# Reading the interface between a minibinder and phosphoglycerate mutase

The target is a 2,3-diphosphoglycerate-dependent phosphoglycerate mutase from Porphyromonadaceae: MKVSLIRHTSVLLNGNEFCYGVTDVDVIPENFEREAQMAKREIIELSPDAVFTSPLQRAVRLASYCGYPQAQRDDRLKEMNFGDWEGKPWAEILTTEDIPNFFSYYINNPTPNGESLQDQLNRVQHFFEEKKRENYRHILLFCHGGVINCARTIVGQATIETAFASLPGFASHTLLEF

The starting design is a 69-residue minibinder: MTYEELLKRTKRFYRNFKEQMSDEDRETMERLIAFDGDDSDVPEVYEALMGVASNLAKGPFGNEIESMR

Computed backbone of the complex, before any changes:
């Protein structure tokens, strides 16, 4: 099964300054059309059997712009739930937590009232196992950087420990074989 | 937050991330830790601590942070 994964366009919160995952941050209006046209050009010649999206508005807006306003929403395609960290400055999180191996620790340990990276991987894996049983030839997904890295881990292009070294760009197209 | 609580946080943050800091940021952290302040100094000390932590988020941890989104 071929899978095309599109990362949403740039958003109003600066992700290098603020933590967000499931917080429903909206797109940067000035950038949206330019970035969405880049994604649309990458996928305009595709004939996907089905189209799915994260229900978060930054992904839904891109799906609609690309010609898929009826993309099926699936909660398993959401970005990581960072729990109590959502909306906080990374500076505050880094100075509050007493964990020297900070990013490695949260691979298997949930954030306060949130999920771990392993929890996200499990729900993304469940989505792909289900879709593979449904005999799709090619599916198109509008989603997030964390979901794309989970997908790369599932197909063996990365390990869960090395997935963080991959930086899929805003509006980028990643093509994987499941 | 009291100055004592802020100083404890400052020391813990430095212990955890010292090796990822620039020389300039390490010097700033050592000054903050050595500073004999009180609760009236909390806003200024907190701002300086947040400045160092922001440099880590934008620089050394930028890839990890971006990959989590």
């Amino acid at each position: 099964m071929k899978v095309s994964l599109i990362r949403h366009t740039s958003v109003l919160l600066n992700g290098n300054e603020f933590c967000y995952g499931v917080t429903d941050v909206d797109v940067i209006p000035e950038n949206f059309e330019r970035e969405a046209q880049m994604a649309k050009r990458e996928i305009i010649e595709l004939s996907p059997d089905a189209v799915f999206t994260s229900p978060l508005q930054r992904a839904v807006r891109l799906a609609s712009y690309c010609g898929y306003p009826q993309a099926q929403r699936d909660d398993r395609l959401k970005e990581m739930n960072f729990g109590d960290w959502e909306g906080k400055p990374w500076a505050e999180i880094l100075t509050t937590e007493d964990i020297p191996n900070f990013f490695s620790y949260y691979i298997n340990n949930p954030t306060p009232n949130g999920e771990s990276l392993q929890d996200q991987l499990n729900r993304v894996q469940h989505f792909f196992e289900e879709k593979k049983r449904e005999n799709y030839r090619h599916i198109l997904l509008f989603c997030h950087g964390g979901v794309i890295n989970c997908a790369r881990t599932i197909v063996g292009q990365a390990t869960i420990e090395t997935a963080f070294a991959s930086l899929p760009g805003f509006a980028s197209h990643t093509l994987l074989e499941f | 937050m009291t100055y004592e609580e802020l100083l404890k946080r400052t020391k813990r943050f430095y212990r955890n991330f010292k090796e990822q800091m620039s020389d300039e940021d390490r010097e700033t952290m050592e000054r903050l830790i050595a500073f004999d302040g009180d609760d009236s100094d909390v806003p200024e000390v907190y701002e300086a601590l947040m400045g160092v932590a922001s440099n880590l988020a934008k620089g050394p941890f930028g890839n990890e942070i971006e990959s989590m989104r």

Binder helices 1 and 3 lie against the target stretch from Ala91 to Phe102. Helix 4 meets the target's aromatic Phe82, Trp90, Phe103 and Phe164, and the binder's tail reaches toward target Arg7, Gly15 and Tyr20.

All structures and outcomes here are computed predictions, not experimental measurements. Each candidate makes one change to the best design so far.

## 1. Ser67→Val

Binder Ser67, in helix 4, hydrogen-bonds to the backbone of target Phe164 and, through its own backbone, to target Asn149. With valine, predicted affinity is about the same, so serine stays. Valine loses both bonds but rests against target Phe164 and Leu167, which may compensate.

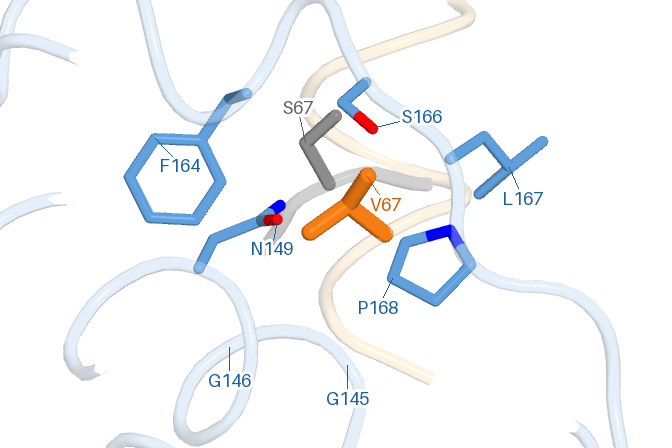
Ser67→Val, with the old side chain gray, the new one orange and target residues blue, including Asn149, Phe164 and Leu167. Only one of the repeated predictions is pictured each time, with dashes for its possible hydrogen bonds; the discussion ignores those that don't recur across predictions.

## 2. Ala53→Ile

Binder Ala53, in helix 3, sits against target Ala91. Isoleucine is expected to reduce affinity sharply. No reliable binding arrangement emerges, suggesting that the branched side chain cannot fit where a methyl group did.

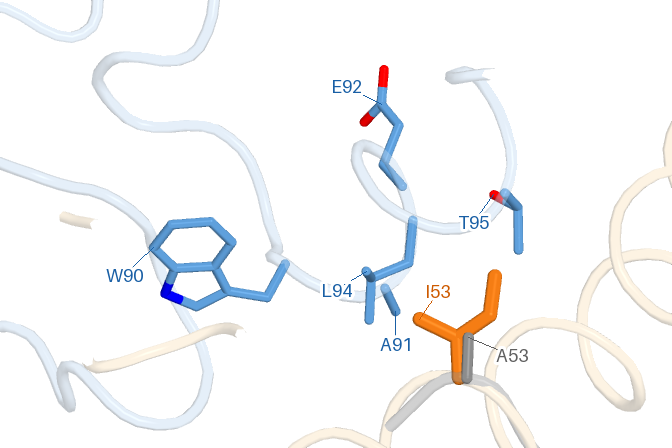
Ala53→Ile laid onto the earlier pose, near target Trp90, Ala91 and Leu94.

## 3. Glu66→Gly

Binder Glu66, in helix 4, forms a salt bridge with target Arg7 and touches target Leu167. Glycine leaves predicted affinity essentially unchanged and is not kept. The binder shifts and loses this bridge and several other contacts, so the charge pair appears dispensable.

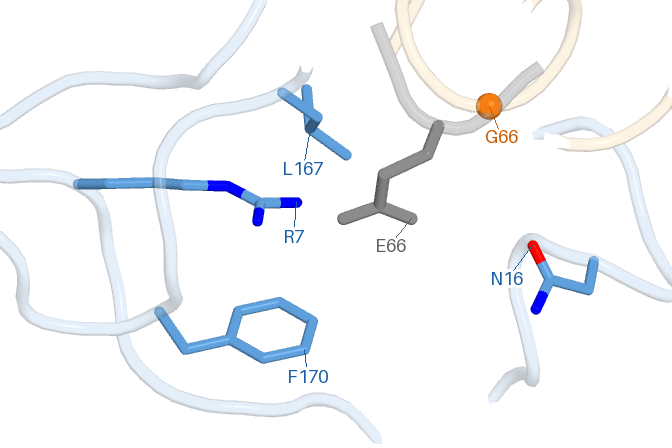
Glu66→Gly beside target Arg7, Asn16 and Leu167.

## 4. Ile65→Tyr

Binder Ile65, in helix 4, nestles against target Trp90 and Phe103. With tyrosine, the modelled interface deteriorates. The ring keeps only the Trp90 contact, and the binder moves, separating its Phe61 from target Leu94. New polar contacts from binder Arg9 do not make up for what is probably a poor fit.

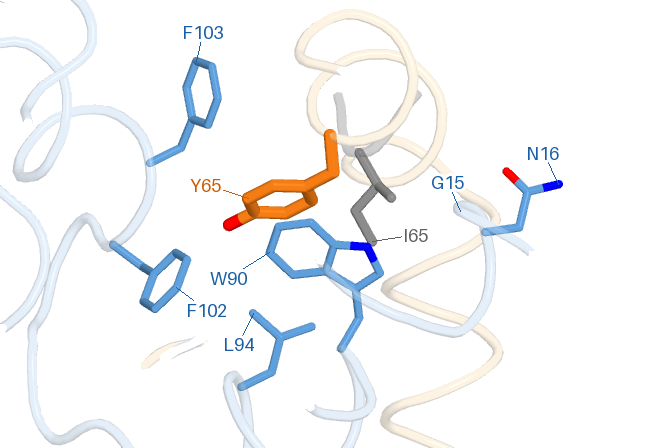
Ile65→Tyr with target Trp90, Leu94 and Phe103.

## 5. Met68→Lys

Binder Met68, at the end of helix 4, lies among target Phe82, Trp90, Phe103 and Phe164. The change is expected to reduce affinity. The pose shifts and lysine finds no stable partner, plausibly because burying a charge in this hydrophobic pocket costs too much.

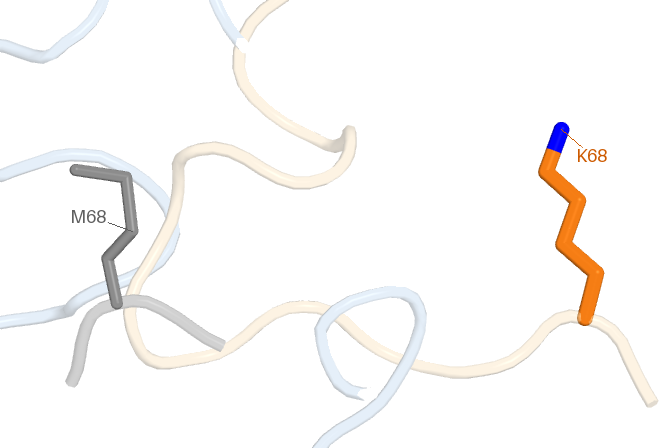
Met68→Lys, with the old binder laid onto the new pose and no target residue near enough to draw.

## 6. Tyr46→Ile

Binder Tyr46, in helix 3, has no lasting contact with the target. The modelled interface deteriorates with isoleucine. It makes no lasting contact either, yet binder Ser67 and Arg69 each lose a hydrogen bond. Local contacts do not explain this; an effect on the binder's fold is possible.

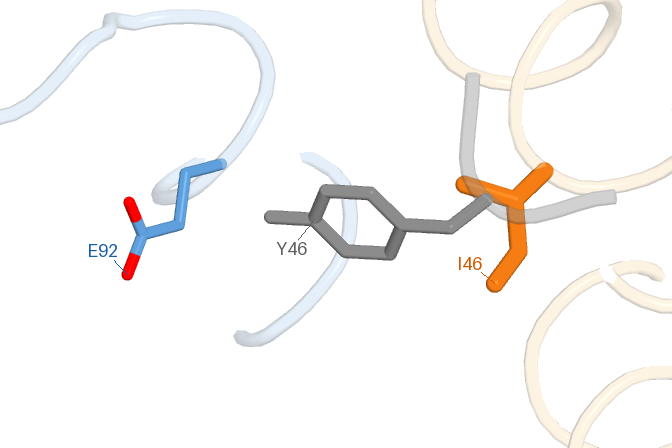
Tyr46→Ile with target Glu92.

## 7. Glu64→Arg

Binder Glu64, in helix 4, leans on target Phe103 and Phe164. Arginine is expected to enhance affinity and is carried forward. It retains the Phe103 contact, while binder Arg69 settles against target Glu79. A cation may suit this aromatic surface better than a carboxylate.

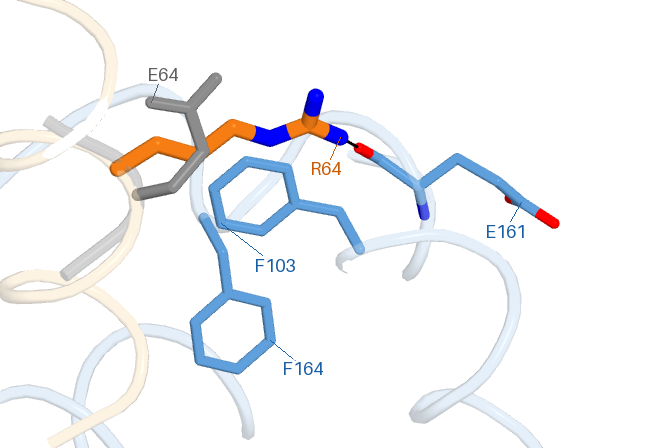
Glu64→Arg near target Phe103, Glu161 and Phe164.

## 8. Glu66→Leu

Binder Glu66 now contacts target Gly15 and Asn16 as well as Arg7 and Leu167. Predicted affinity holds level with leucine, and glutamate stays. Leucine touches only Gly15 and Asn16, again suggesting an optional salt bridge. Elsewhere, binder Ser67 gains hydrogen bonds while binder Phe61 and Ile65 lose contact with target Phe103.

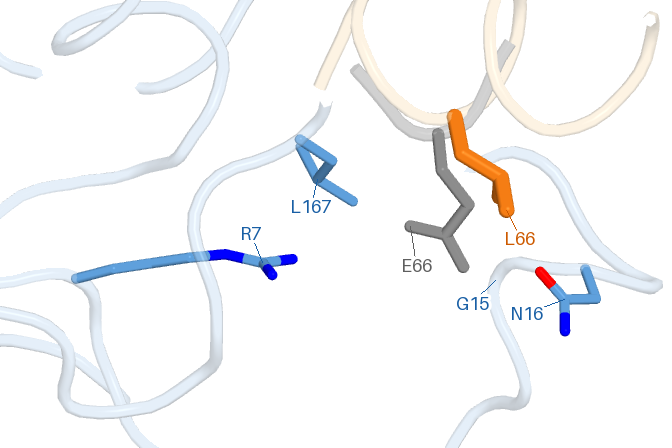
Glu66→Leu with target Arg7, Gly15, Asn16 and Leu167.

## 9. Arg9→Lys

Binder Arg9, in helix 1, only grazes target Thr95 and Thr96. The modelled interface is no better or worse with lysine, so arginine remains. Lysine rests on Thr95, where either long, positive side chain seems adequate.

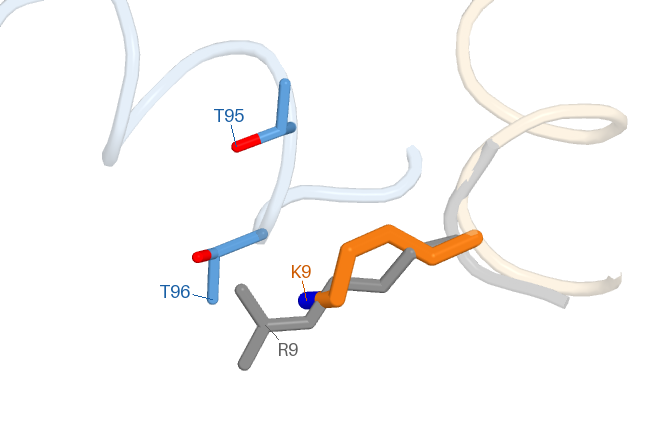
Arg9→Lys beside target Thr95 and Thr96.

## 10. Ile65→Lys

Binder Ile65 still touches target Trp90 and Phe103. Lysine is expected to reduce affinity. In a shifted pose it leaves both rings and merely brushes target Asn16 and Ala165 through Leu167. A flexible, charged chain probably cannot replace isoleucine's compact hydrophobic fit.

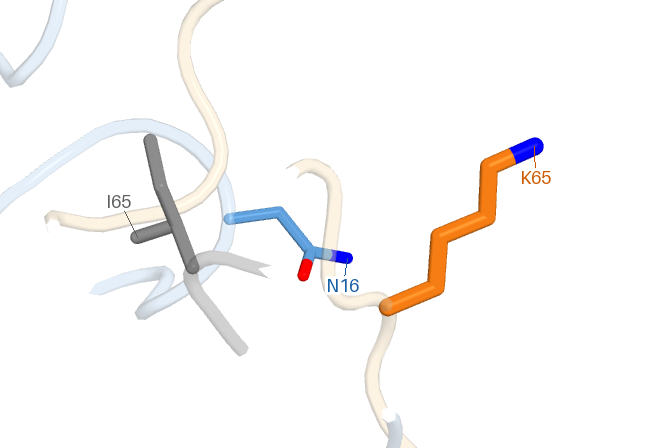
Ile65→Lys near target Asn16, with the old binder laid onto the new pose.

## 11. Phe13→Tyr

Binder Phe13, in helix 1, covers target Leu94 and Thr95. On adding the hydroxyl, the modelled interface deteriorates. Tyrosine has the same partners, so contacts offer no explanation; partial burial of the polar group is one possibility.

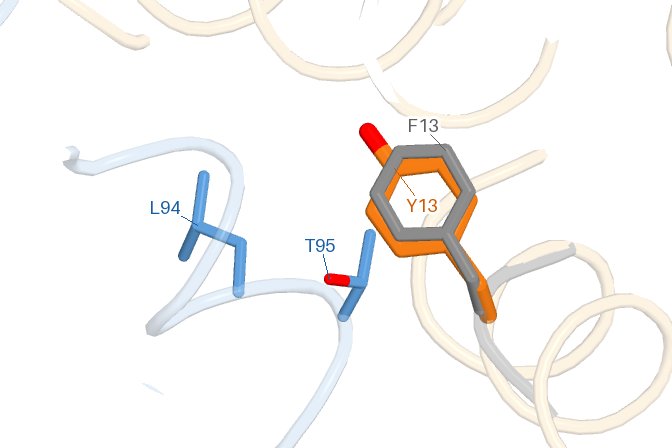
Phe13→Tyr against target Leu94 and Thr95.

## 12. Leu56→Arg

Binder Leu56, in helix 3, makes glancing contact with target Leu94. Arginine is expected to reduce affinity greatly. Its contact is equally faint, which leaves the drop unexplained, though leucine may support the binder's own helical packing.

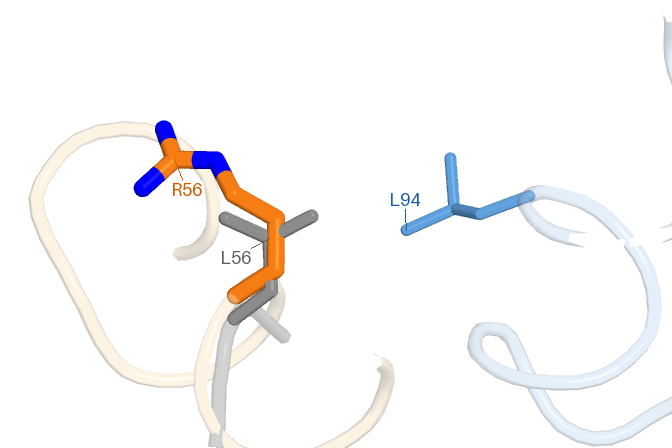
Leu56→Arg near target Leu94.

## 13. Lys58→His

Binder Lys58, in helix 3, lies alongside target Glu17. Histidine makes little difference to predicted affinity and is not adopted. It touches target Asn16 and Glu17, suggesting that a full positive charge is unnecessary here.

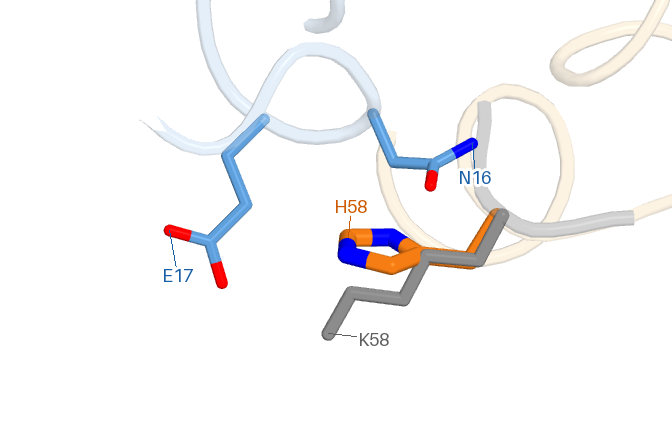
Lys58→His with target Asn16 and Glu17.

## 14. Ile65→Arg

Arginine replaces binder Ile65 beside target Trp90 and Phe103. The modelled interface deteriorates. The new side chain only skims target Asn16, and the displaced binder loses contacts at its Phe61, Arg64 and Glu66. Together with tyrosine and lysine, this suggests that both size and hydrophobicity matter.

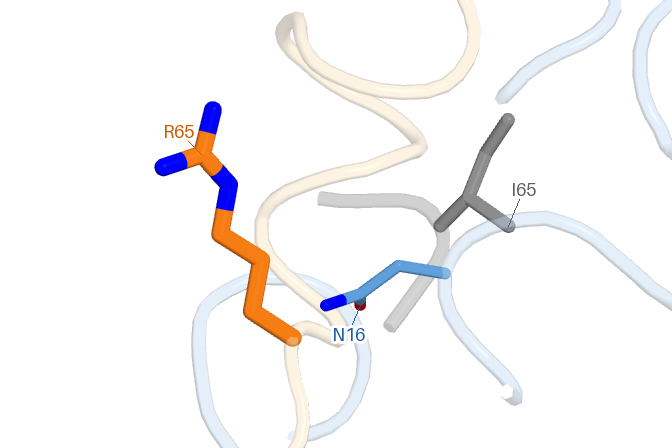
Ile65→Arg near target Asn16, with the old binder laid onto the new pose.

## 15. Gly62→Lys

Binder Gly62, in helix 4, scarcely reaches target Asn16. With lysine the modelled interface improves, and the change is kept. Lysine hardly touches Asn16 either, but new hydrogen bonds link binder Arg64, Glu66 and Ser67 to target Phe103, Arg7 and Gly146, respectively. Replacing flexible glycine may steady the helix and position its neighbours.

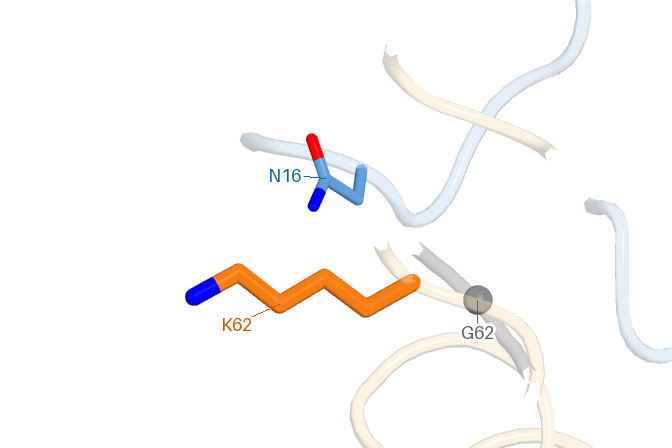
Gly62→Lys beside target Asn16.

## 16. Arg69→Gln

The binder's terminal Arg69 hydrogen-bonds to target Gly15 and Tyr20 and, through its backbone, to target Arg7, Glu79 and Gly145. Glutamine is expected to enhance affinity and joins the best design so far. It bonds to Arg7, Gly15 and Tyr20, gives up the Glu79 and Gly145 bonds, and adds a hydrogen bond to target Trp90 and contact with target Phe82. The shorter, neutral amide may fit better while avoiding repulsion from Arg7.

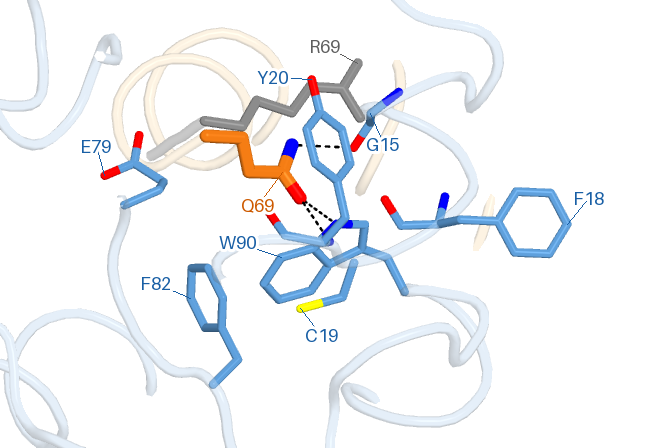
Arg69→Gln among target Gly15, Tyr20, Phe82 and Trp90.

## 17. Ala53→Val

Binder Ala53 still faces target Ala91. With valine, the modelled interface deteriorates severely. The Ala91 contact survives, but binder Arg9 and Lys58 no longer rest against target Thr95 and Glu17. As with isoleucine, extra bulk probably wedges the surfaces apart.

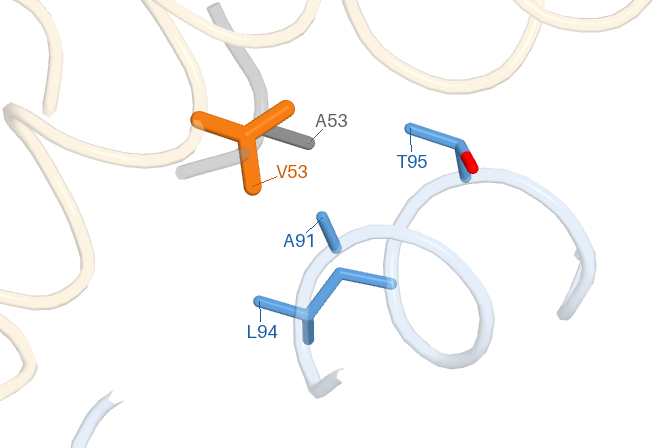
Ala53→Val with target Ala91, Leu94 and Thr95.

## 18. Ser67→Tyr

Binder Ser67 hydrogen-bonds to target Asn149 and Phe164. Tyrosine is expected to reduce affinity. It trades those bonds for one to the backbone of target Ala165 and spreads along target Phe164 through Leu167, while binder Met68 loses touch with Phe164. Since the smaller valine is tolerated, the ring's bulk is the likelier problem.

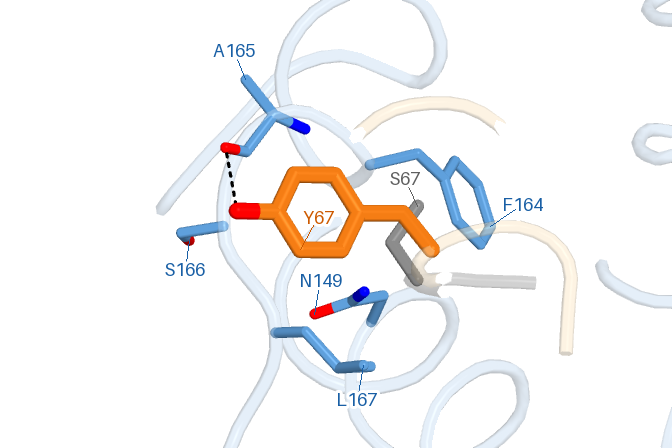
Ser67→Tyr with target Asn149 and Phe164 through Leu167.

## What this target wants from a binder

The overall best design carries Gly62→Lys, Glu64→Arg and Arg69→Gln. Its interface is confidently modelled, and together these changes are expected to enhance affinity greatly over the start.

Its sequence is: MTYEELLKRTKRFYRNFKEQMSDEDRETMERLIAFDGDDSDVPEVYEALMGVASNLAKGPFKNRIESMQ

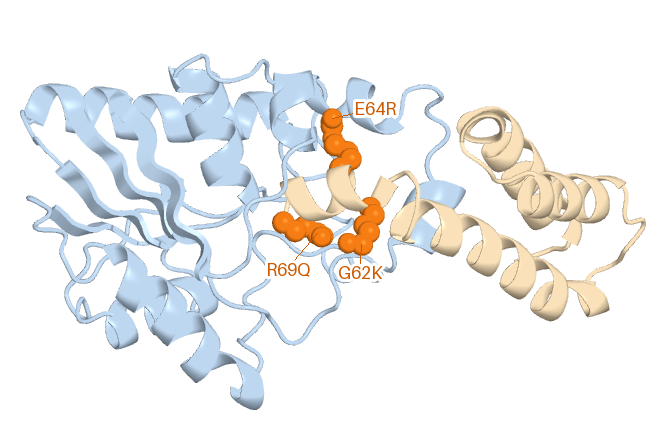
The final complex, with the target pale blue, the binder pale orange and side chains that differ from the start as orange spheres.

The predictions favor hydrophobic anchors: binder Ile65 and Met68 in the target's aromatic cluster, Phe13 over target Leu94 and Thr95, and a small Ala53 against target Ala91. Binder Phe17 and Phe61 also cover target Leu94, and binder Arg15 pairs with target Asp98, though these positions are untested.

Around the anchors, the predictions favor arginine at binder position 64, helix-friendly lysine at 62 and neutral, hydrogen-bonding glutamine at 69. Binder positions 9, 58 and 66 tolerate the changes tried, and 67 accepts serine or valine.

They disfavor branched bulk at binder position 53, positive charge at 65 or 68, and tyrosine at 13, 65 or 67. They also favor keeping binder Tyr46 and Leu56: a residue with little target contact is not necessarily free to change.